The residue to meet first is a lysine. It sat on a strand of our target, an oxidized purine nucleoside triphosphate hydrolase from Candidatus Sungbacteria, and offered both a charged tip and a long hydrocarbon stem.

Here is the target: MDLSTHYTLCIVVDGGRVLLGEKKTGWGQGDWNAFGGRVEAGESNEQAMSRELFEEVGLRAVLSRPCGKIIGDFQPSGEQATVHLYIVSAFAGEPHESDEMRPQWFSADNLPLDRMWKGDRLWFQGVIAGKSVYGHIHYADEREFISSNLTWVDK

And here is the 67-residue minibinder we began with: QLKLSLLKKIVEENGGDYESVRDVVEEAADIDDDDDAIRVLKVFFPNMTDEEAEELIEEVREYLKEQ

A model of the two together, with the target as the first chain:
């Protein structure tokens, strides 16, 4: 039986800006994240990505593309999180605050890296630049970065 | 079938679950540049040789054409 849990993350971009959400509660409270969550039974990755984006900030993806797959390996638990990454470059609606997230636009050149998940710092700027990322990030406990093995594909 | 025999071999040699292996294999096969596709396969399946990755990509692309 596979121990990996599947998640989506979507990075909403518009004219050199990136939309992030400040996590209001739960795991990672106070950090800035892309939008996403667990893929539920019966959902495709795209369905989960769209559902989470709407739930968290009220946006409907109009143009999206996959931009990578990262497996997070956690120790000592041995748990894995498989994260399916998307860029959303066109959307409908206006960002609004939800119970989970407070949205804010950032310049792609001035991301709040010191308040983002440490693993995300490794790939965020590359995918915003149009690359796709694949590989593993290794953590000790749920927040401490250990190492990574990532490869990049243009486009 | 591609799903069973090929995926089983990859899982036996590299670990992982069948769904995740299928997702990686199909994603890699959709990458236009063969060298890039090989690198993606090998980051997820470190025991795979370049030759095995090349053949896998070709087989998966043929399989997907028939879908």
């Amino acid at each position: 039986m596979d121990l990996s849990t599947h998640y989506t993350l979507c990075i909403v971009v518009d004219g050199g800006r990136v939309l992030l959400g400040e996590k209001k509660t739960g795991w990672g409270q106070g950090d800035w994240n892309a939008f996403g969550g667990r893929v539920e039974a019966g959902e495709s990755n795209e369905q989960a990505m769209s559902r989470e984006l709407f739930e968290e900030v009220g946006l409907r993806a109009v143009l999206s593309r996959p931009c990578g797959k990262i497996i997070g390996d956690f120790q000592p638990s041995g748990e894995q999180a498989t994260v399916h990454l998307y860029i959303v470059s066109a959307f409908a609606g206006e960002p609004h605050e939800s119970d989970e997230m407070r949205p804010q636009w950032f310049s792609a050149d001035n991301l709040p890296l010191d308040r983002m998940w440490k693993g995300d710092r490794l790939w965020f700027q590359g995918v915003i630049a149009g690359k796709s990322v694949y590989g593993h990030i290794h953590y000790a406990d749920e927040r401490e970065f250990i190492s990574s093995n990532l490869t990049w594909v243009d486009k | 079938q591609l799903k069973l025999s090929l995926l089983k071999k990859i899982v036996e040699e590299n670990g992982g679950d069948y769904e995740s292996v299928r997702d990686v294999v199909e994603e890699a096969a959709d990458i236009d540049d063969d060298d890039d596709a090989i690198r993606v396969l090998k980051v997820f399946f470190p025991n795979m040789t370049d030759e095995e990755a090349e053949e896998l990509i070709e087989e998966v692309r043929e399989y997907l054409k028939e879908q």

Nothing was tested at the bench; every structure and every effect on binding was computed.

That lysine was the target's Lys69. From the binder's second helix, Val24 leaned against it and Glu27 formed a salt bridge with it. From the third, Phe44 nestled among the target's Lys69, Ile71, Tyr134 and Gly135, while Val40 and Val43 also met Tyr134. The binder's Arg39 hydrogen-bonded to the target's Thr151 and the backbone of Trp152, and the binder's Ile31 and Asp36 rested on the target's Val153.

At each step, the comparison was with the best design so far, the incumbent.

## Step 1: Asp23→Glu and Asp32→Glu

The predicted change in binding for Asp23→Glu with Asp32→Glu was an increase. On the binder's second helix, Asp23 had only grazed the target's Lys69 and His84. Glutamate, one methylene longer, made a salt bridge to Lys69 and a hydrogen bond to the target's Asn45, and the binder's Ile31 gained contact with the target's Tyr134. Loop position 32 made no lasting contact, so the added reach at 23 was the likelier cause. Both edits were carried forward.

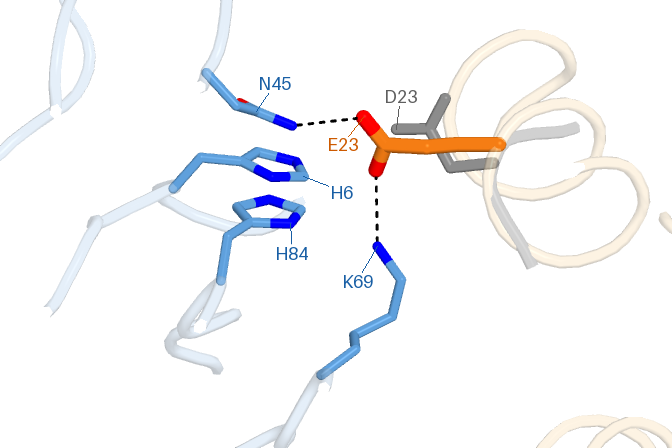
Asp23→Glu, old side chain gray and new orange, with the target's His6, Asn45, Lys69 and His84 in blue. Here and below, any dashes link polar atoms that lie close in one sampled model; the text goes by what most predictions agree on, which may be fewer bonds.

## Step 2: Phe45→Tyr

Phe45→Tyr in the binder was predicted to leave binding about as it was. This loop phenylalanine had merely brushed the target's Met1, and tyrosine found no regular partner, so there seemed little to gain or lose. The incumbent stayed.

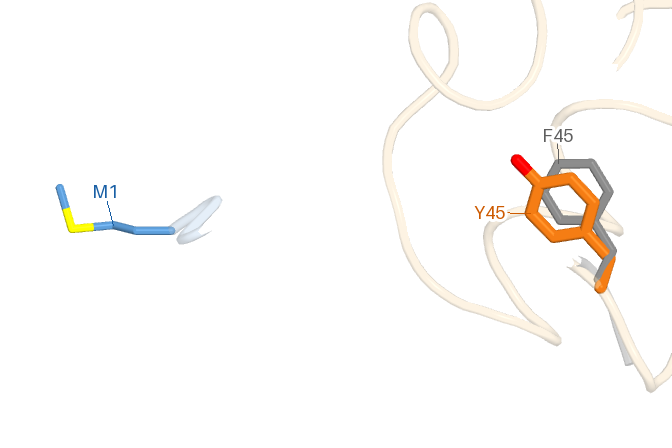
Phe45→Tyr beside the target's Met1.

## Step 3: Glu27→Lys and Arg39→Ser

Relative to the incumbent, Glu27→Lys with Arg39→Ser greatly weakened the modelled association. The binder could no longer be placed reliably. Presumably lysine repelled the target's Lys69, and serine was too short for arginine's hydrogen bonds, but the two effects could not be separated.

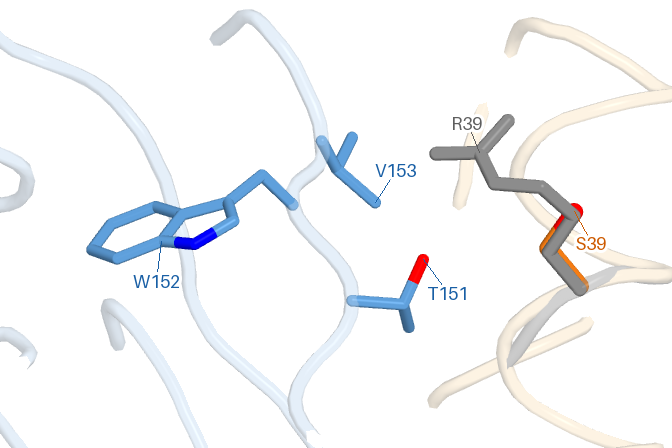
Arg39→Ser, overlaid on the earlier pose, with the target's Thr151, Trp152 and Val153.

## Step 4: Glu23→His

For Glu23→His, the computed change in binding was a decrease. Histidine only skimmed the target's Lys69, giving up the salt bridge and the hydrogen bond to Asn45. A mostly neutral ring was apparently a poor substitute for a flexible acid.

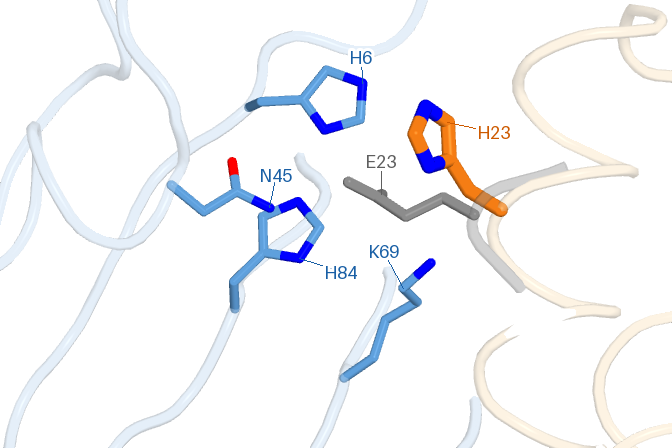
Glu23→His among the target's His6, Asn45, Lys69 and His84.

## Step 5: Phe44→Asn

Phe44→Asn in the binder was predicted to weaken binding severely. No convincing bound arrangement emerged. Phenylalanine had covered the target's Ile71, Tyr134 and Gly135 beside Lys69, a largely nonpolar patch that a small polar amide probably could not fill.

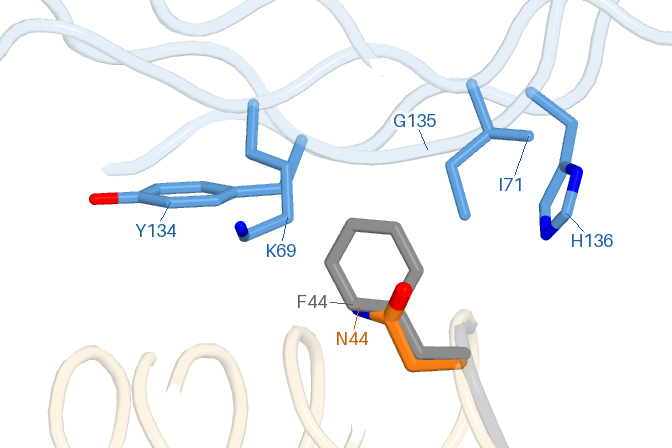
Phe44→Asn, overlaid on the earlier pose, with the target's Lys69, Ile71, Tyr134 and Gly135.

## Step 6: Gly15→Val, Glu23→Ile and Phe45→Val

Against the incumbent, Gly15→Val, Glu23→Ile and Phe45→Val together left the modelled association far weaker. The binder's placement became uncertain. Isoleucine could not supply glutamate's polar links to the target's Asn45 and Lys69. The two loop positions had made little or no contact, though replacing a glycine might have strained the binder's fold.

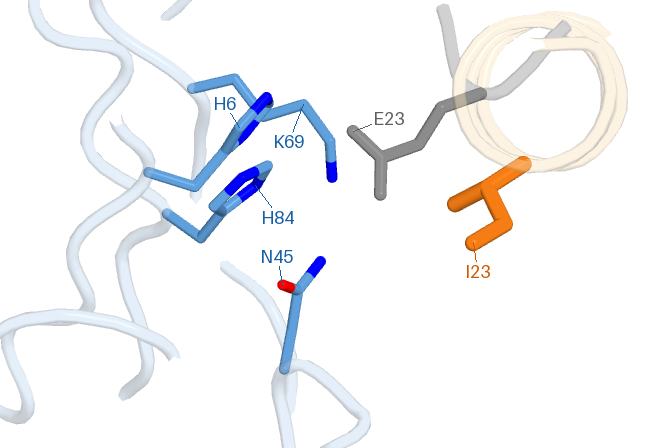
Glu23→Ile with the target's His6, Asn45, Lys69 and His84.

## Step 7: Phe44→Ser

The predicted effect of Phe44→Ser was a large drop in binding, with no dependable docking. Serine, smaller even than asparagine, presumably left the patch around the target's Ile71 uncovered.

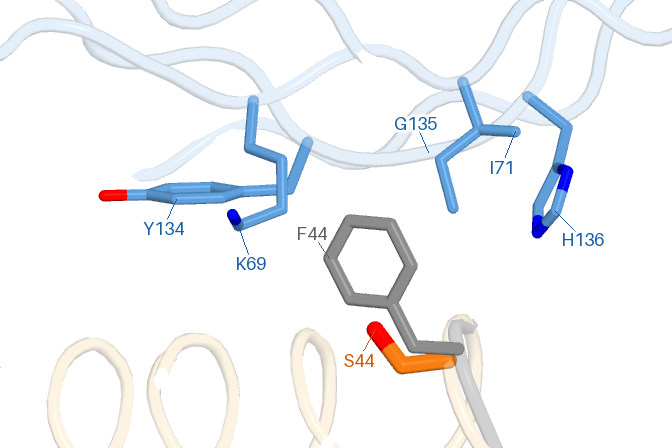
Phe44→Ser, placed on the earlier pose, near the target's Lys69, Ile71 and Tyr134.

## Step 8: Asn14→Asp, Glu27→Lys and Phe44→Tyr

Asn14→Asp, Glu27→Lys and Phe44→Tyr in the binder were computed to weaken binding sharply. There was no trustworthy complex to inspect. Asn14, on the binder's first helix, had lacked a steady target partner. The likelier culprits were the reversed charge facing the target's Lys69 and a hydroxyl added to a packed ring, though neither was isolated.

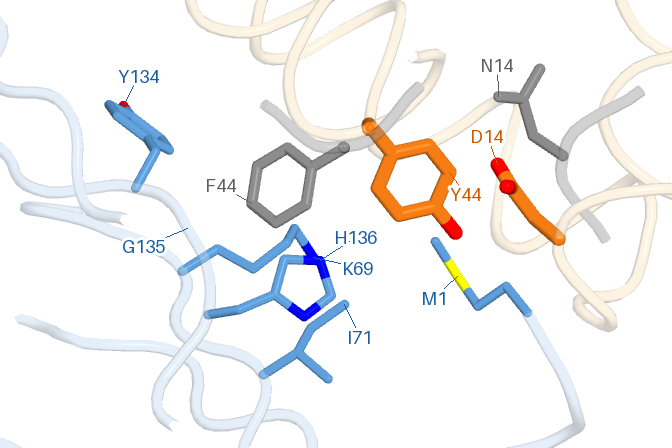
Phe44→Tyr and Asn14→Asp, overlaid on the earlier pose, with the target's Met1, Lys69, Ile71 and Tyr134.

## Step 9: Glu23→Tyr, Ile31→Phe and Arg39→Thr

Compared with the incumbent, Glu23→Tyr, Ile31→Phe and Arg39→Thr greatly weakened the predicted association, leaving the binder without a clear position. Together they removed an acid from beside the target's Lys69, enlarged a loop residue resting on its Tyr134 and Val153, and shortened the side chain that had reached its Thr151 and Trp152. Any of these might have contributed.

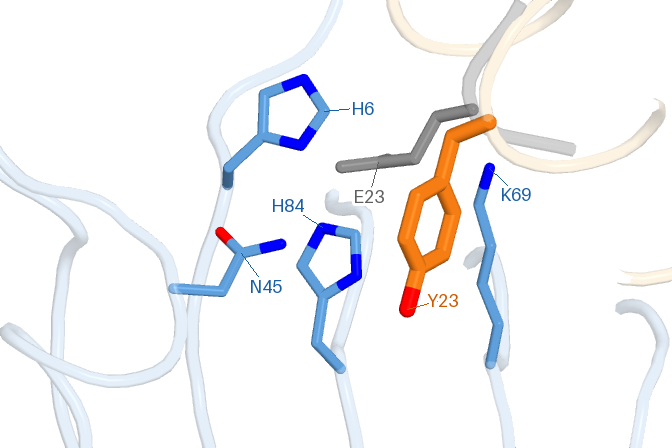
Glu23→Tyr with the target's His6, Asn45, Lys69 and His84.

## Step 10: Lys8→Arg and Val43→Thr

For Lys8→Arg with Val43→Thr, predicted binding went down. Position 8, on the binder's first helix, held no stable contact either way. The binder's Val43 had lain against the target's Tyr134, Gly135, Asn149 and Thr151. Threonine traded that packing for a hydrogen bond to Thr151, while the binder's Arg39 lost its own bond to that residue and simply rested there. It looked like a poor exchange.

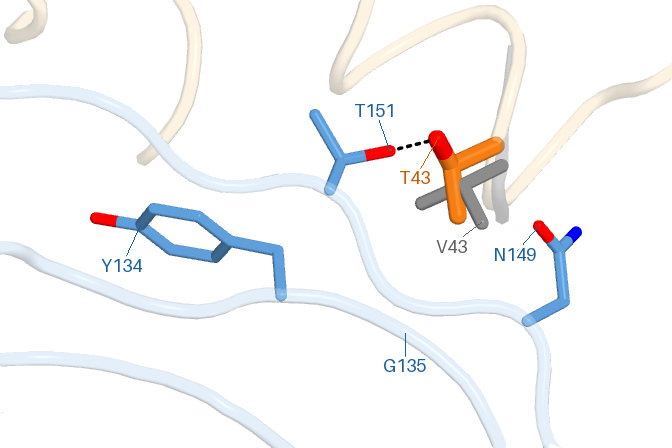
Val43→Thr against the target's Tyr134, Gly135, Asn149 and Thr151.

## Step 11: Val40→Met

Val40→Met in the binder was predicted to weaken binding. Methionine still touched the target's Tyr134, as valine had, but the binder's Ile31 no longer did. The longer side chain may have crowded its neighbor off the ring.

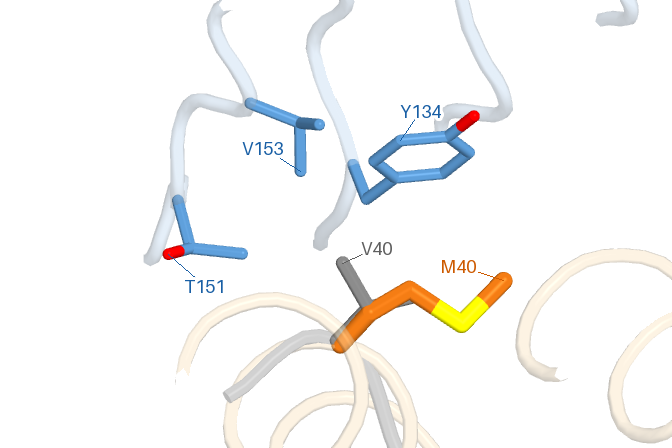
Val40→Met with the target's Tyr134, Thr151 and Val153.

## Step 12: Phe44→His

Relative to the incumbent, Phe44→His made the computed association much weaker, and no reliable bound structure remained. A flat ring alone was evidently insufficient: histidine was probably too small and polar for the surface around the target's Ile71 and Gly135.

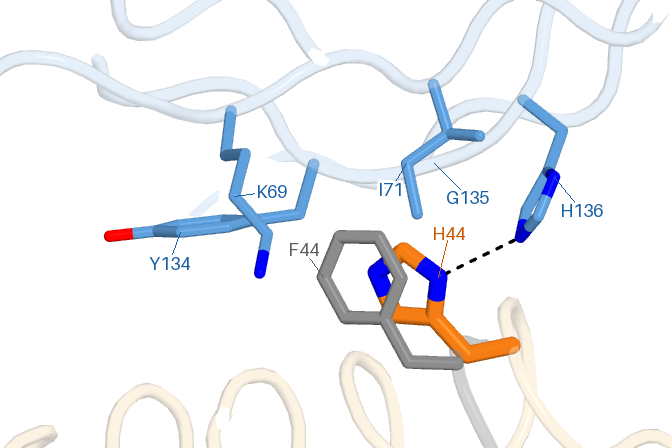
Phe44→His, laid over the earlier pose, with the target's Lys69, Ile71, Tyr134 and Gly135.

## Step 13: Glu23→Ala, Glu27→Asn and Val40→Met

The modelled change in binding for Glu23→Ala, Glu27→Asn and Val40→Met was a steep decrease, with the binder's orientation unresolved. Both acids that had paired with the target's Lys69 were gone. That likely compounded the cost the methionine had already shown alone.

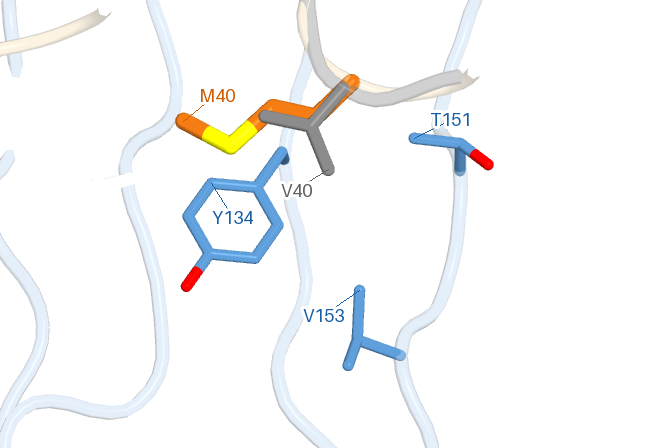
Val40→Met, overlaid on the earlier pose, near the target's Tyr134, Thr151 and Val153.

## Step 14: Val24→Ile and Phe44→Trp

Val24→Ile and Phe44→Trp in the binder were predicted to weaken binding greatly. Tryptophan kept phenylalanine's partners and added the target's His136, but its neighbors lost ground. The binder's Val43 left the target's Tyr134 and Gly135, its Arg39 exchanged a hydrogen bond to the target's Thr151 for simple packing, and its Ile24 scarcely met the lysine that valine had leaned on. Extra bulk at either position may have disturbed the fit.

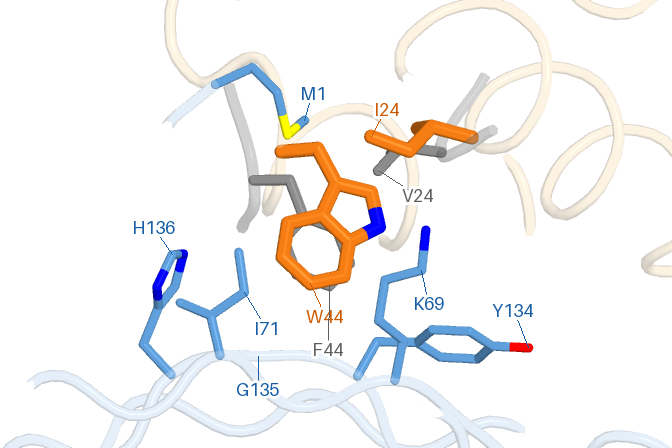
Phe44→Trp and Val24→Ile with the target's Lys69, Ile71, Tyr134, Gly135 and His136.

## Step 15: Glu27→Tyr

Against the incumbent, Glu27→Tyr sharply weakened the modelled association. Tyrosine lay against the target's Lys69 and Tyr134 and hydrogen-bonded to its His84, while the backbone of the binder's Val43 bonded to the target's His136. But the salt bridge vanished, and the binder's Ile31 and Val43 lost the target's Tyr134 and Asn149, respectively. The new contacts apparently could not repay the lost charge and packing.

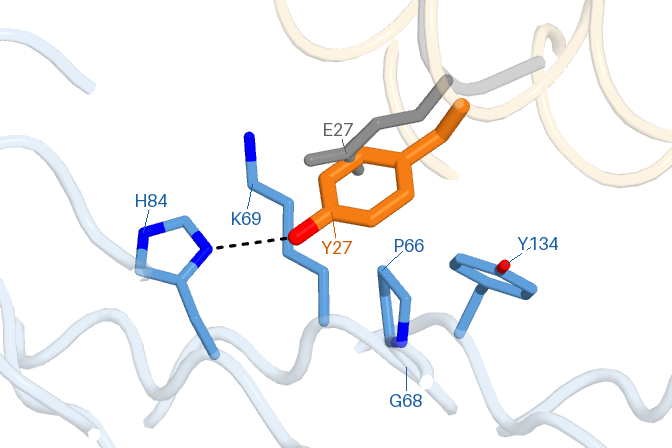
Glu27→Tyr among the target's Lys69, His84 and Tyr134.

## Step 16: Asp36→Leu

For Asp36→Leu, the predicted change in binding was a decrease. On the binder's third helix, aspartate had rested on the target's Val153; leucine only brushed Thr151 and Trp152. The binder's Arg39 lost its bond to the Trp152 backbone, and its Ile31 and Val43 left the target's Tyr134. New hydrogen bonds, from the binder's Glu27 to Tyr134 and its Val43 backbone to the target's His136, seemingly did not compensate.

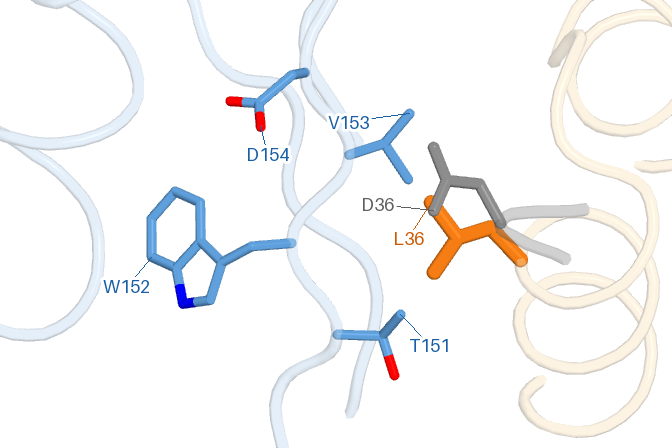
Asp36→Leu beside the target's Thr151, Trp152, Val153 and Asp154.

## Step 17: Ser20→Asp, Val24→Thr and Glu27→Asp

Ser20→Asp, Val24→Thr and Glu27→Asp in the binder were predicted to strengthen binding. All sat along the second helix. Asp20 hydrogen-bonded to the target's His6, which serine had hardly reached. Thr24 replaced packing against the target's Lys69 with a hydrogen bond, and Asp27 kept the salt bridge. This polar face plausibly suited the lysine and histidine, though no single edit could take the credit. The variant became the incumbent.

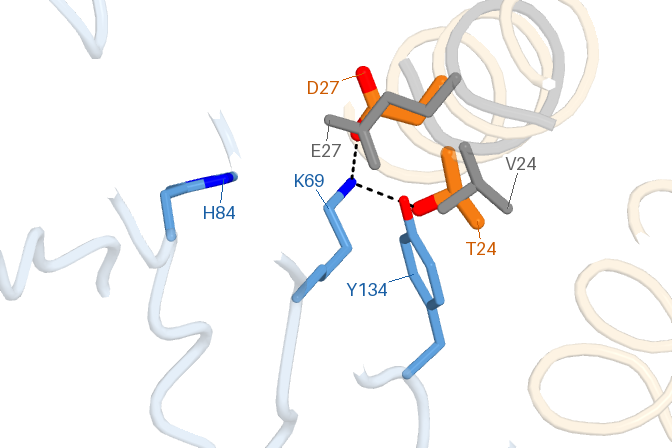
Glu27→Asp and Val24→Thr with the target's Lys69, His84 and Tyr134.

## Step 18: Glu26→Phe

Relative to the incumbent, Glu26→Phe strengthened the computed association, and it was kept. Neither side chain at this second-helix position made lasting contact with the target. The binder's Asp20 gained a hydrogen bond to the backbone of the target's Ser4, but the contacts did not explain how the edit helped.

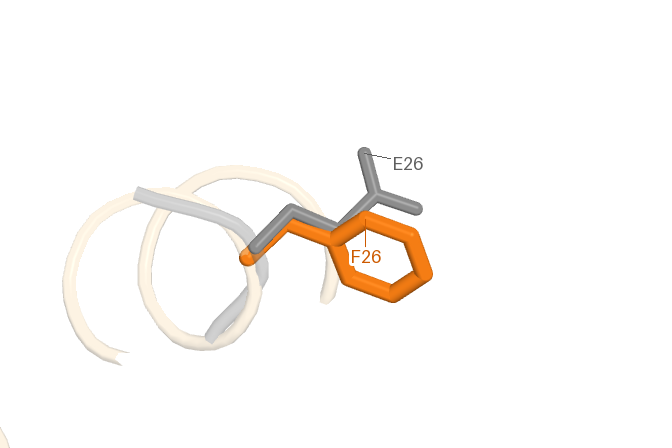
Glu26→Phe, with no target residue near enough to show.

## What the predictions favored

That variant was the best overall, with far better predicted binding than the start and a confidently modelled interface. It carried Ser20→Asp, Asp23→Glu, Val24→Thr, Glu26→Phe, Glu27→Asp and Asp32→Glu.

Here is its sequence: QLKLSLLKKIVEENGGDYEDVRETVFDAADIEDDDDAIRVLKVFFPNMTDEEAEELIEEVREYLKEQ

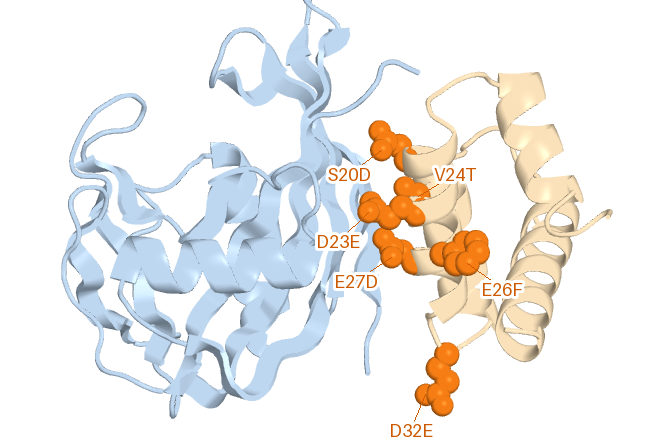
The whole final complex, target pale blue and binder pale orange, with side chains changed from the start as orange spheres.

So what did this target want? Around its Lys69, the predictions favored oxygen-bearing binder side chains: glutamate at 23, which in the final complex also reached the target's Asn45 and His84, an acid at 27, and threonine at 24. That threonine arrived together with aspartates at 27 and 20, the latter bonding to the target's His6 and Ser4. Nearby, the binder's Asp17 rested on the target's Leu3. Phenylalanine at binder position 26 was favored for reasons that stayed unclear.

Around the target's Ile71, Tyr134 and Gly135, they favored snug nonpolar packing from the binder: phenylalanine at 44, valines at 40 and 43, and isoleucine at 31. Along the target's Thr151 to Val153, they favored keeping the binder's Asp36 and the long hydrogen-bonding reach of Arg39, although that arginine was never edited alone.

They disfavored losing the negative charge at binder positions 23 or 27, putting smaller polar residues at 44, and probably adding polarity at 43 or bulk within the packed patch. Several variants gained contacts and still lost predicted affinity, so each new contact had to be weighed against what it displaced.